# A nanobody against a bifunctional adenosylcobalamin biosynthesis protein

The target, a bifunctional adenosylcobalamin biosynthesis protein from Gammaproteobacteria: MIELILGGARSGKSRLAERLAVESGLAVTYIATSQPLDGEMSERIAHHRARRPASWRLIEEPLALASILREHARADRCLLVDCLTLWLTNLLMLDDASRLVEERDALLECLHELPGRVLMVSNETGLGVVPLGELTRRYVDETGLLHQALAERCQRVIFTVAGLPMTLKGVAL

The starting nanobody: QVQLVETGGGLVQPGGSLRLSCTASGFTDDDLLMTWYRQAPGKQRELVAVISLYTIRTNYTDSVRGRFTISRDNTKNMVYLQMNSLKPEDTAVYYCNVLLNNSWGQGTQVTVSS

The two are predicted to dock like this:
Amino acid sequence: MIELILGGARSGKSRLAERLAVESGLAVTYIATSQPLDGEMSERIAHHRARRPASWRLIEEPLALASILREHARADRCLLVDCLTLWLTNLLMLDDASRLVEERDALLECLHELPGRVLMVSNETGLGVVPLGELTRRYVDETGLLHQALAERCQRVIFTVAGLPMTLKGVAL
Amino acid sequence: QVQLVETGGGLVQPGGSLRLSCTASGFTDDDLLMTWYRQAPGKQRELVAVISLYTIRTNYTDSVRGRFTISRDNTKNMVYLQMNSLKPEDTAVYYCNVLLNNSWGQGTQVTVSS
């Protein structure tokens, strides 16, 4: 089952995704789209890492998400991607504009063939955001279009607000 | 919520250098990018540089590429903009922000004139 978990800042989206991964009863692989900075971990990364079970396998992949999903998805596994919004910013910051299109299209094409359980966390950016400048506009546009395309392909879509889940598509929690 | 303080501006001759500093607090785990913007008189605010809070990646607008460097010091919660080979067209008020924040600090004035 392929799921999308959306929410704004402090909405509880990552905590919900982590709970669903634990409740799956499957071996969990956490796919972080972040990467370590100069041997020093930011307080944000350290806080998220301390919250996860030590038994979870970690993969750090800031760019080639579809390749990692194809390689690691199994019927007896749960993959937790945290998060798609950071993944898009990684791609937007590349000088090669074609890489974003390639990786986005590859992700959208691979989802229907993935076995097991895949949970993808992303920020909702369309609520209350007024773009200022080209980068902000591209960020809001690309995330919105990606979320629409993912919502078509995922079996369940959940929106979190104030720590509470709302099922937008698929089987209720 | 987010609090932003820009410092380090001043008057400098063409070809000179300045280092701007930004202190930002009150942001969340969902704030992914720190940015520098600038606004010249009578013009729209424009992006100058961006740095990821979760990766090693940076990027720049073409007019400053190779002259400006954005960096951060996680131990001091500081983001910097090193500005070298300054030109009169770099004259502006410089602002830092996180990408999706709608509130702005006071900015710091940079003036490049002979």

The site centres on a largely nonpolar target helix bearing Leu86, Thr89 and Met93. Around it lie another helix, with Leu135 and Tyr139, and more polar edges near Ala9, Gln35 and Arg44. The binder's CDR1 and CDR2 loops meet the central helix and the edges, while CDR3 covers the second helix.

All structures and outcomes here are computed predictions, untested by experiment. Numbering is sequential, not an antibody scheme, and residues below belong to the binder unless labelled as the target's. Each variant is compared with the parent sequence, the best design so far.

## CDR1 and the central helix

With Leu33Asp in CDR1 and Ile56Leu in CDR2, the binder is predicted to grip the target far worse. Leu33 rests against target Thr89 and Met93, whereas Ile56 only grazes target Gln35 and Leu37. The variant cannot be placed reliably. Burying a carboxylate is a plausible cause, although the two substitutions are not separated here. Neither is kept.

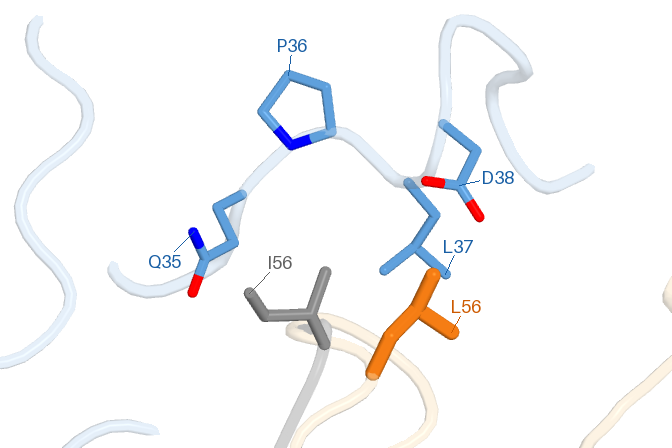
Ile56Leu, overlaid on the parent's pose near target Gln35 and Leu37, with the old side chain gray, the new one orange and target residues blue. Each close-up shows one of several predicted models, with close polar atoms joined by dashes; the text goes by what most predictions agree on, which may be fewer bonds.

Predicted binding deteriorates after Phe27Trp in CDR1 and Tyr54Gln in CDR2, so both are dropped. Phe27 lies against target Arg44, but tryptophan finds no lasting partner. Gln54 keeps the backbone hydrogen bond with target Gln35 and the contact with target Leu86, but loses target Ser34. Asp30 and Tyr37 also lose hydrogen bonds to the target backbone, suggesting a wider shift.

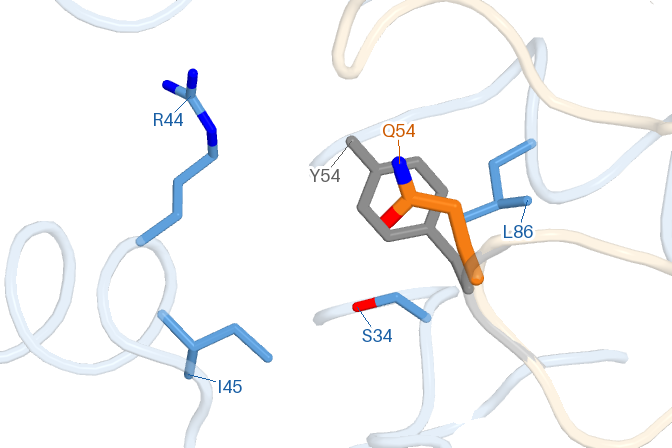
Tyr54Gln beside target Ser34, Arg44, Ile45 and Leu86.

The Leu33Glu variant's modelled grip is far looser than before, and leucine stays. No dependable binding arrangement emerges, and this time position 33 alone is responsible. A charged group next to target Thr89 and Met93 would probably shed water without gaining a compensating partner, which also fits the aspartate variant.

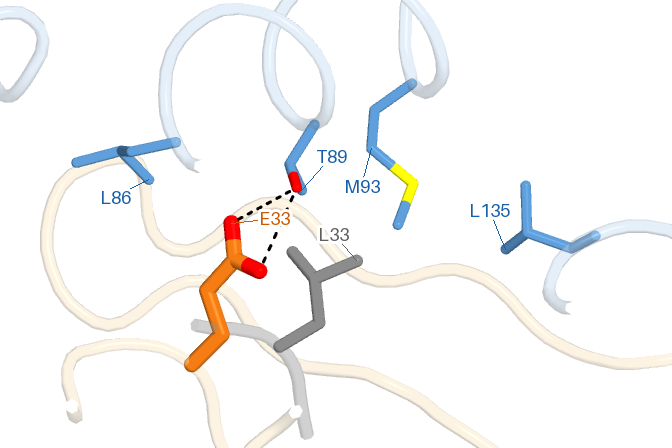
Leu33Glu among target Leu86, Thr89, Met93 and Leu135.

With Leu32Pro, the binder is expected to grip worse, so the parent sequence stands. Leu32 covers target Thr85 and Leu86, while proline meets target Thr89 instead. New hydrogen bonds appear elsewhere, but those from Tyr37 to target Leu132 and from Arg57 to target Gln35 disappear. Proline's short reach and constrained backbone may seat CDR1 less well.

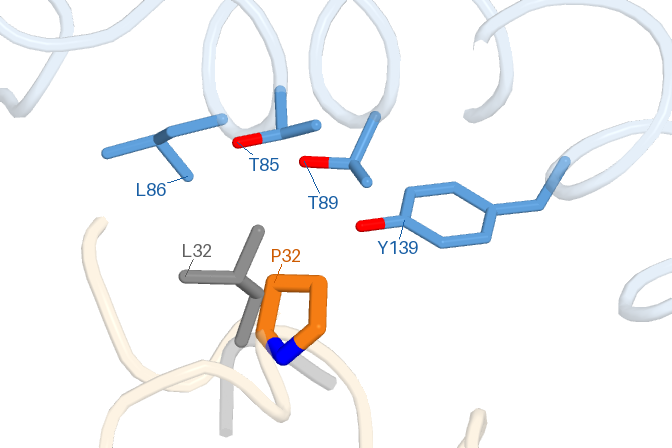
Leu32Pro near target Thr85, Leu86, Thr89 and Tyr139.

## CDR2 and the surface around target Met93

After Thr55Ser and Arg57Phe, computed binding improves. Thr55 leans on target Gln35, whereas serine hydrogen-bonds to target Asn90. Arg57 bonds to target Gln35 and touches target Leu63 and Met93. Phenylalanine gives up that bond but spreads across target Pro62, Leu63, Asn90, Met93 and Leu94. An aromatic ring seems suited to this mostly nonpolar patch, though either substitution could contribute. Both enter the parent sequence.

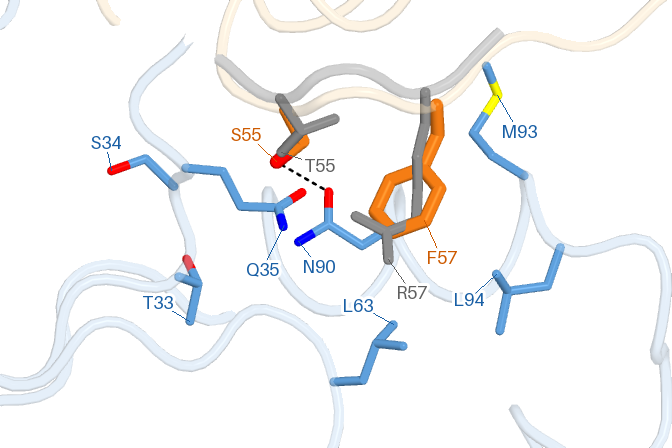
Thr55Ser and Arg57Phe with target Gln35, Leu63, Asn90, Met93 and Leu94.

The Val50Thr variant's predicted grip is tighter than before, and it becomes the parent sequence. Threonine resembles valine in shape and touches the same target residues, Met93 and Leu135. Elsewhere, Asn74 gains a hydrogen bond to target Glu40, while Ser55 loses its bond to target Asn90 and Trp104 leaves target Leu132. These contacts do not clearly explain the gain.

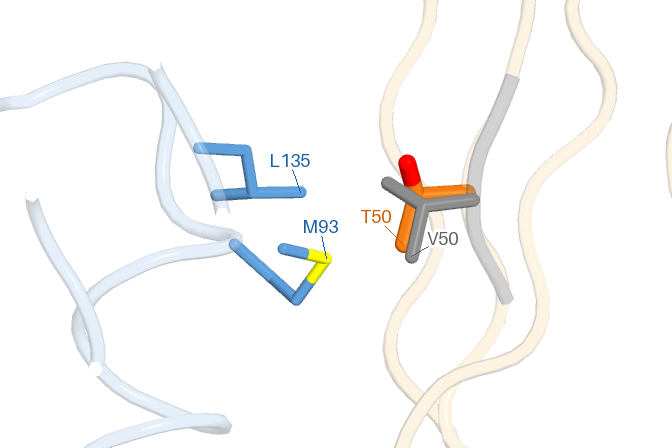
Val50Thr beside target Met93 and Leu135.

## The CDRs, the target's Ala9 loop and its helices

With Asp30Asn in CDR1, the modelled grip is about the same, and the parent sequence is unchanged. The neutral amide loses aspartate's salt bridge to target Lys13 and its hydrogen bond to the backbone of target Ala9. It still touches target Ala9 and bonds to target Asn123. The salt bridge apparently offers little net benefit, perhaps because dehydrating the charges is costly.

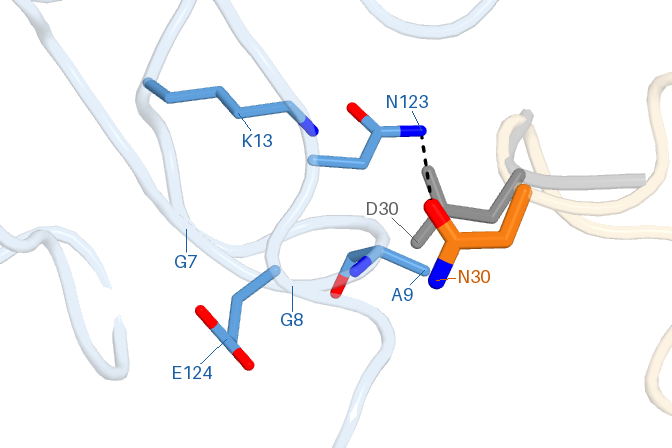
Asp30Asn near target Ala9, Lys13 and Asn123.

Predicted binding remains comparable after Ile56Pro in CDR2 and Leu99Ile in CDR3, and the pair is not adopted. Proline touches target Gln35 as isoleucine does. Ile99 retains target Leu135, Thr136 and Tyr139 as neighbours but loses the backbone hydrogen bond to that threonine. Ser55 gains bonds to target Gln35 and Asn90, so gains and losses may cancel.

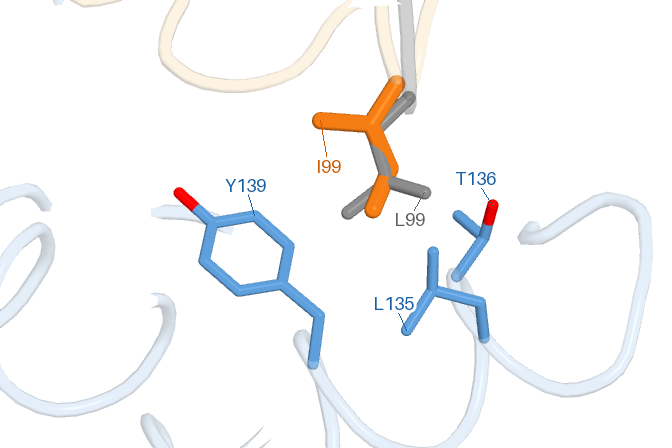
Leu99Ile, in the double variant, against target Leu135, Thr136 and Tyr139.

With Leu99Ile alone, the computed grip is no tighter or looser than before, and leucine stays. Isoleucine keeps the backbone bond to target Thr136 and the contact with target Tyr139, but fits less closely against target Leu135 and Thr136. The position appears to tolerate a differently branched hydrophobic side chain.

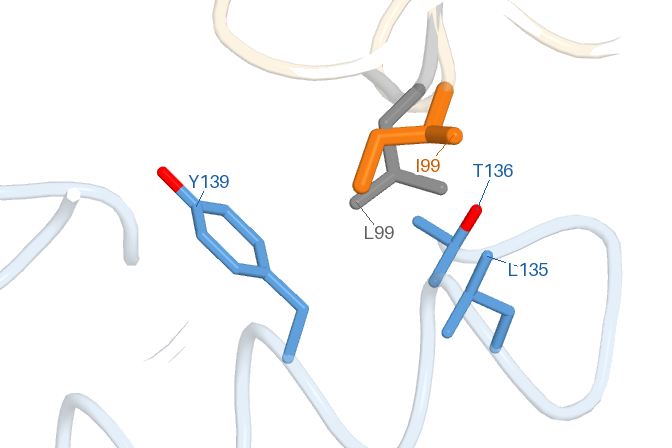
Leu99Ile against target Leu135, Thr136 and Tyr139.

With Asp30Asn, Ser52Gln and Ile56Pro, the binder is predicted to grip better, and all three are carried forward. In CDR2, Ser52 scarcely reaches target Leu86 and Asn90, whereas the longer glutamine lies against target Leu86 and Thr89 and hydrogen-bonds to the latter. Asn30 again forgoes the salt bridge, and Pro56 stays on target Gln35. Ser55 bonds to target Gln35 and Asn90, and Asn102 meets target Pro131. Gln52 is a tempting explanation, since the other substitutions appear in neutral variants, but it is not tested alone.

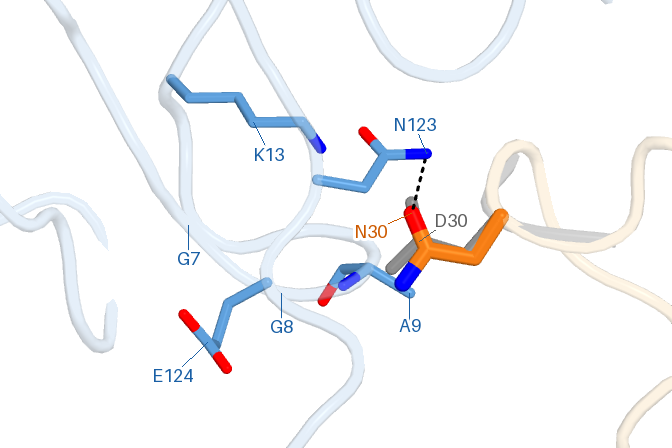
Asp30Asn, in the triple variant, near target Ala9, Lys13 and Asn123.

## CDR3 and the helix bearing target Tyr139

Expected binding deteriorates sharply after Ser55Asp, Leu100Ile and Asn102Leu, and none is kept. In the parent sequence, Ser55 bonds to target Asn90 and the backbone of target Gln35, Leu100 touches target Tyr139, and Asn102 touches target Pro131. The variant's placement is too uncertain to read new contacts. Aspartate cannot replace serine as a hydrogen-bond donor, but the CDR3 substitutions could matter as much.

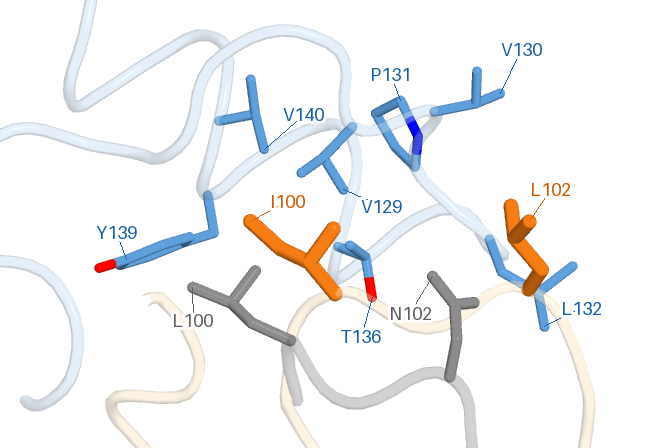
Leu100Ile and Asn102Leu near target Pro131, Thr136, Tyr139 and Val140.

The variant with Phe27Tyr, Thr28Glu and Leu99Gln has a far looser predicted grip and is discarded. Tyr27 sits more closely on target Arg44 than phenylalanine does, and Glu28 keeps the contact with target Ala9 while adding a salt bridge to target Arg10. Gln99, however, only brushes target Tyr139, losing leucine's hold on target Leu135 and Thr136. Gln52 and Asn102 also lose packing. The lost hydrophobic contact plausibly outweighs the additions in CDR1.

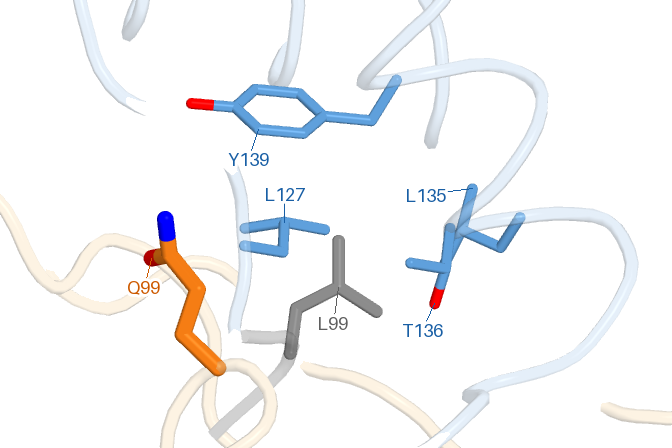
Leu99Gln near target Leu135, Thr136 and Tyr139.

With Phe57Trp and Leu99Arg, the binder is modelled to grip far worse, so the parent sequence stands. Phe57 covers the patch around target Leu63, and Leu99 lies along target Leu135 and Tyr139. Their replacements leave no trustworthy model of the complex. Tryptophan may be too bulky, arginine may bring charge into a nonpolar contact, or both.

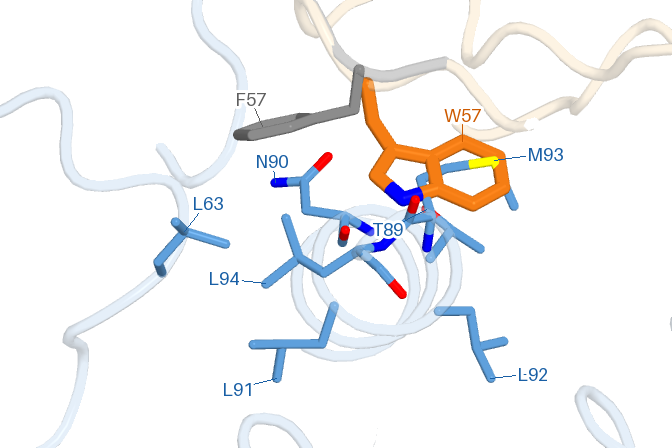
Phe57Trp, overlaid on the parent's pose near target Leu63, Asn90, Met93 and Leu94.

## CDR1 and the polar edge

Computed binding deteriorates after Asn30Asp, Gln52Ser and Asn102Asp, and the variant is set aside. Asp30 restores the salt bridge to target Lys13, but Ser52 loses glutamine's bond to target Thr89 and its close fit on that helix. Asp102 leaves target Pro131 without finding a stable alternative. The recovered charge pair seems insufficient to offset these losses.

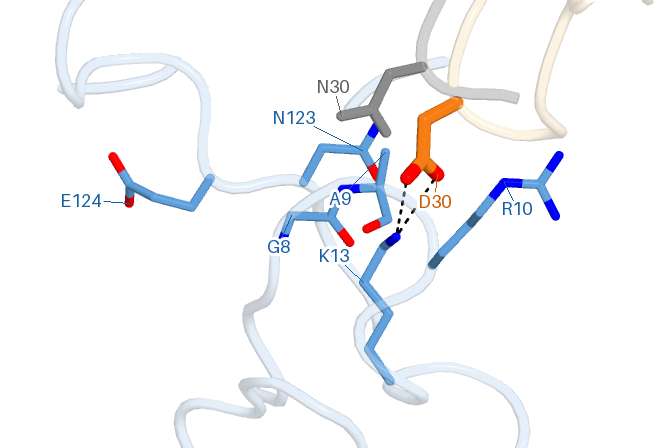
Asn30Asp near target Ala9, Lys13 and Asn123.

The variant with Asp29Pro, Thr35Val and Pro56His has a far looser expected grip and is not kept. In the parent sequence, Asp29 rests on target Arg44, Thr35 at the end of CDR1 skims target Leu135, and Pro56 touches target Gln35. The variant has no reliable placement, so contacts cannot identify the cause. Adding one proline and removing another may reshape both loops.

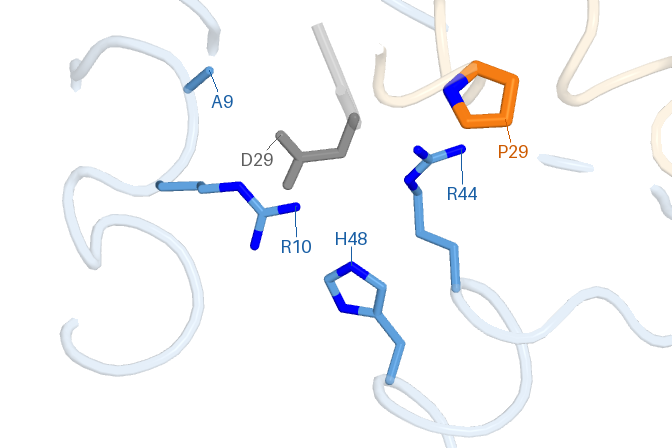
Asp29Pro, overlaid on the parent's pose near target Ala9, Arg10, Arg44 and His48.

## The whole interface

The best design carries Asp30Asn, Val50Thr, Ser52Gln, Thr55Ser, Ile56Pro and Arg57Phe. It is predicted to bind far better than the starting nanobody, with a confidently modelled interface.

Its sequence: QVQLVETGGGLVQPGGSLRLSCTASGFTDNDLLMTWYRQAPGKQRELVATIQLYSPFTNYTDSVRGRFTISRDNTKNMVYLQMNSLKPEDTAVYYCNVLLNNSWGQGTQVTVSS

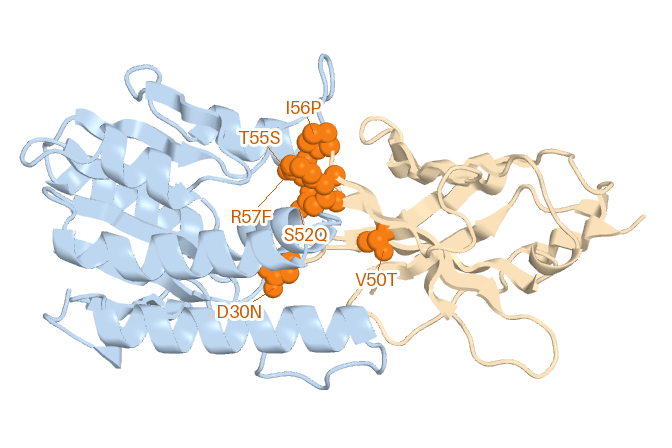
The final complex, with the target pale blue, the binder pale orange and side chains that differ from the start as orange spheres.

The predictions favor a hydrophobic core: Leu32 and Leu33 on the target's central helix, Phe57 on the patch around target Leu63 and Met93, and leucine or isoleucine at position 99 against target Tyr139. Around it, they favor threonine at position 50 and a combination of neutral hydrogen-bonding residues, with Gln52 reaching target Thr89 and Ser55, beside Pro56, linking target Gln35 and Asn90. Position 30 accepts aspartate or asparagine.

They disfavor an acidic residue at position 33 and proline at 32. Less certainly, because the evidence comes from combined substitutions, they disfavor polar or charged residues at 99, aspartate at 55 and tryptophan at 57. In these models, a salt bridge gained at the edge does not rescue a variant that loses contact with the helices.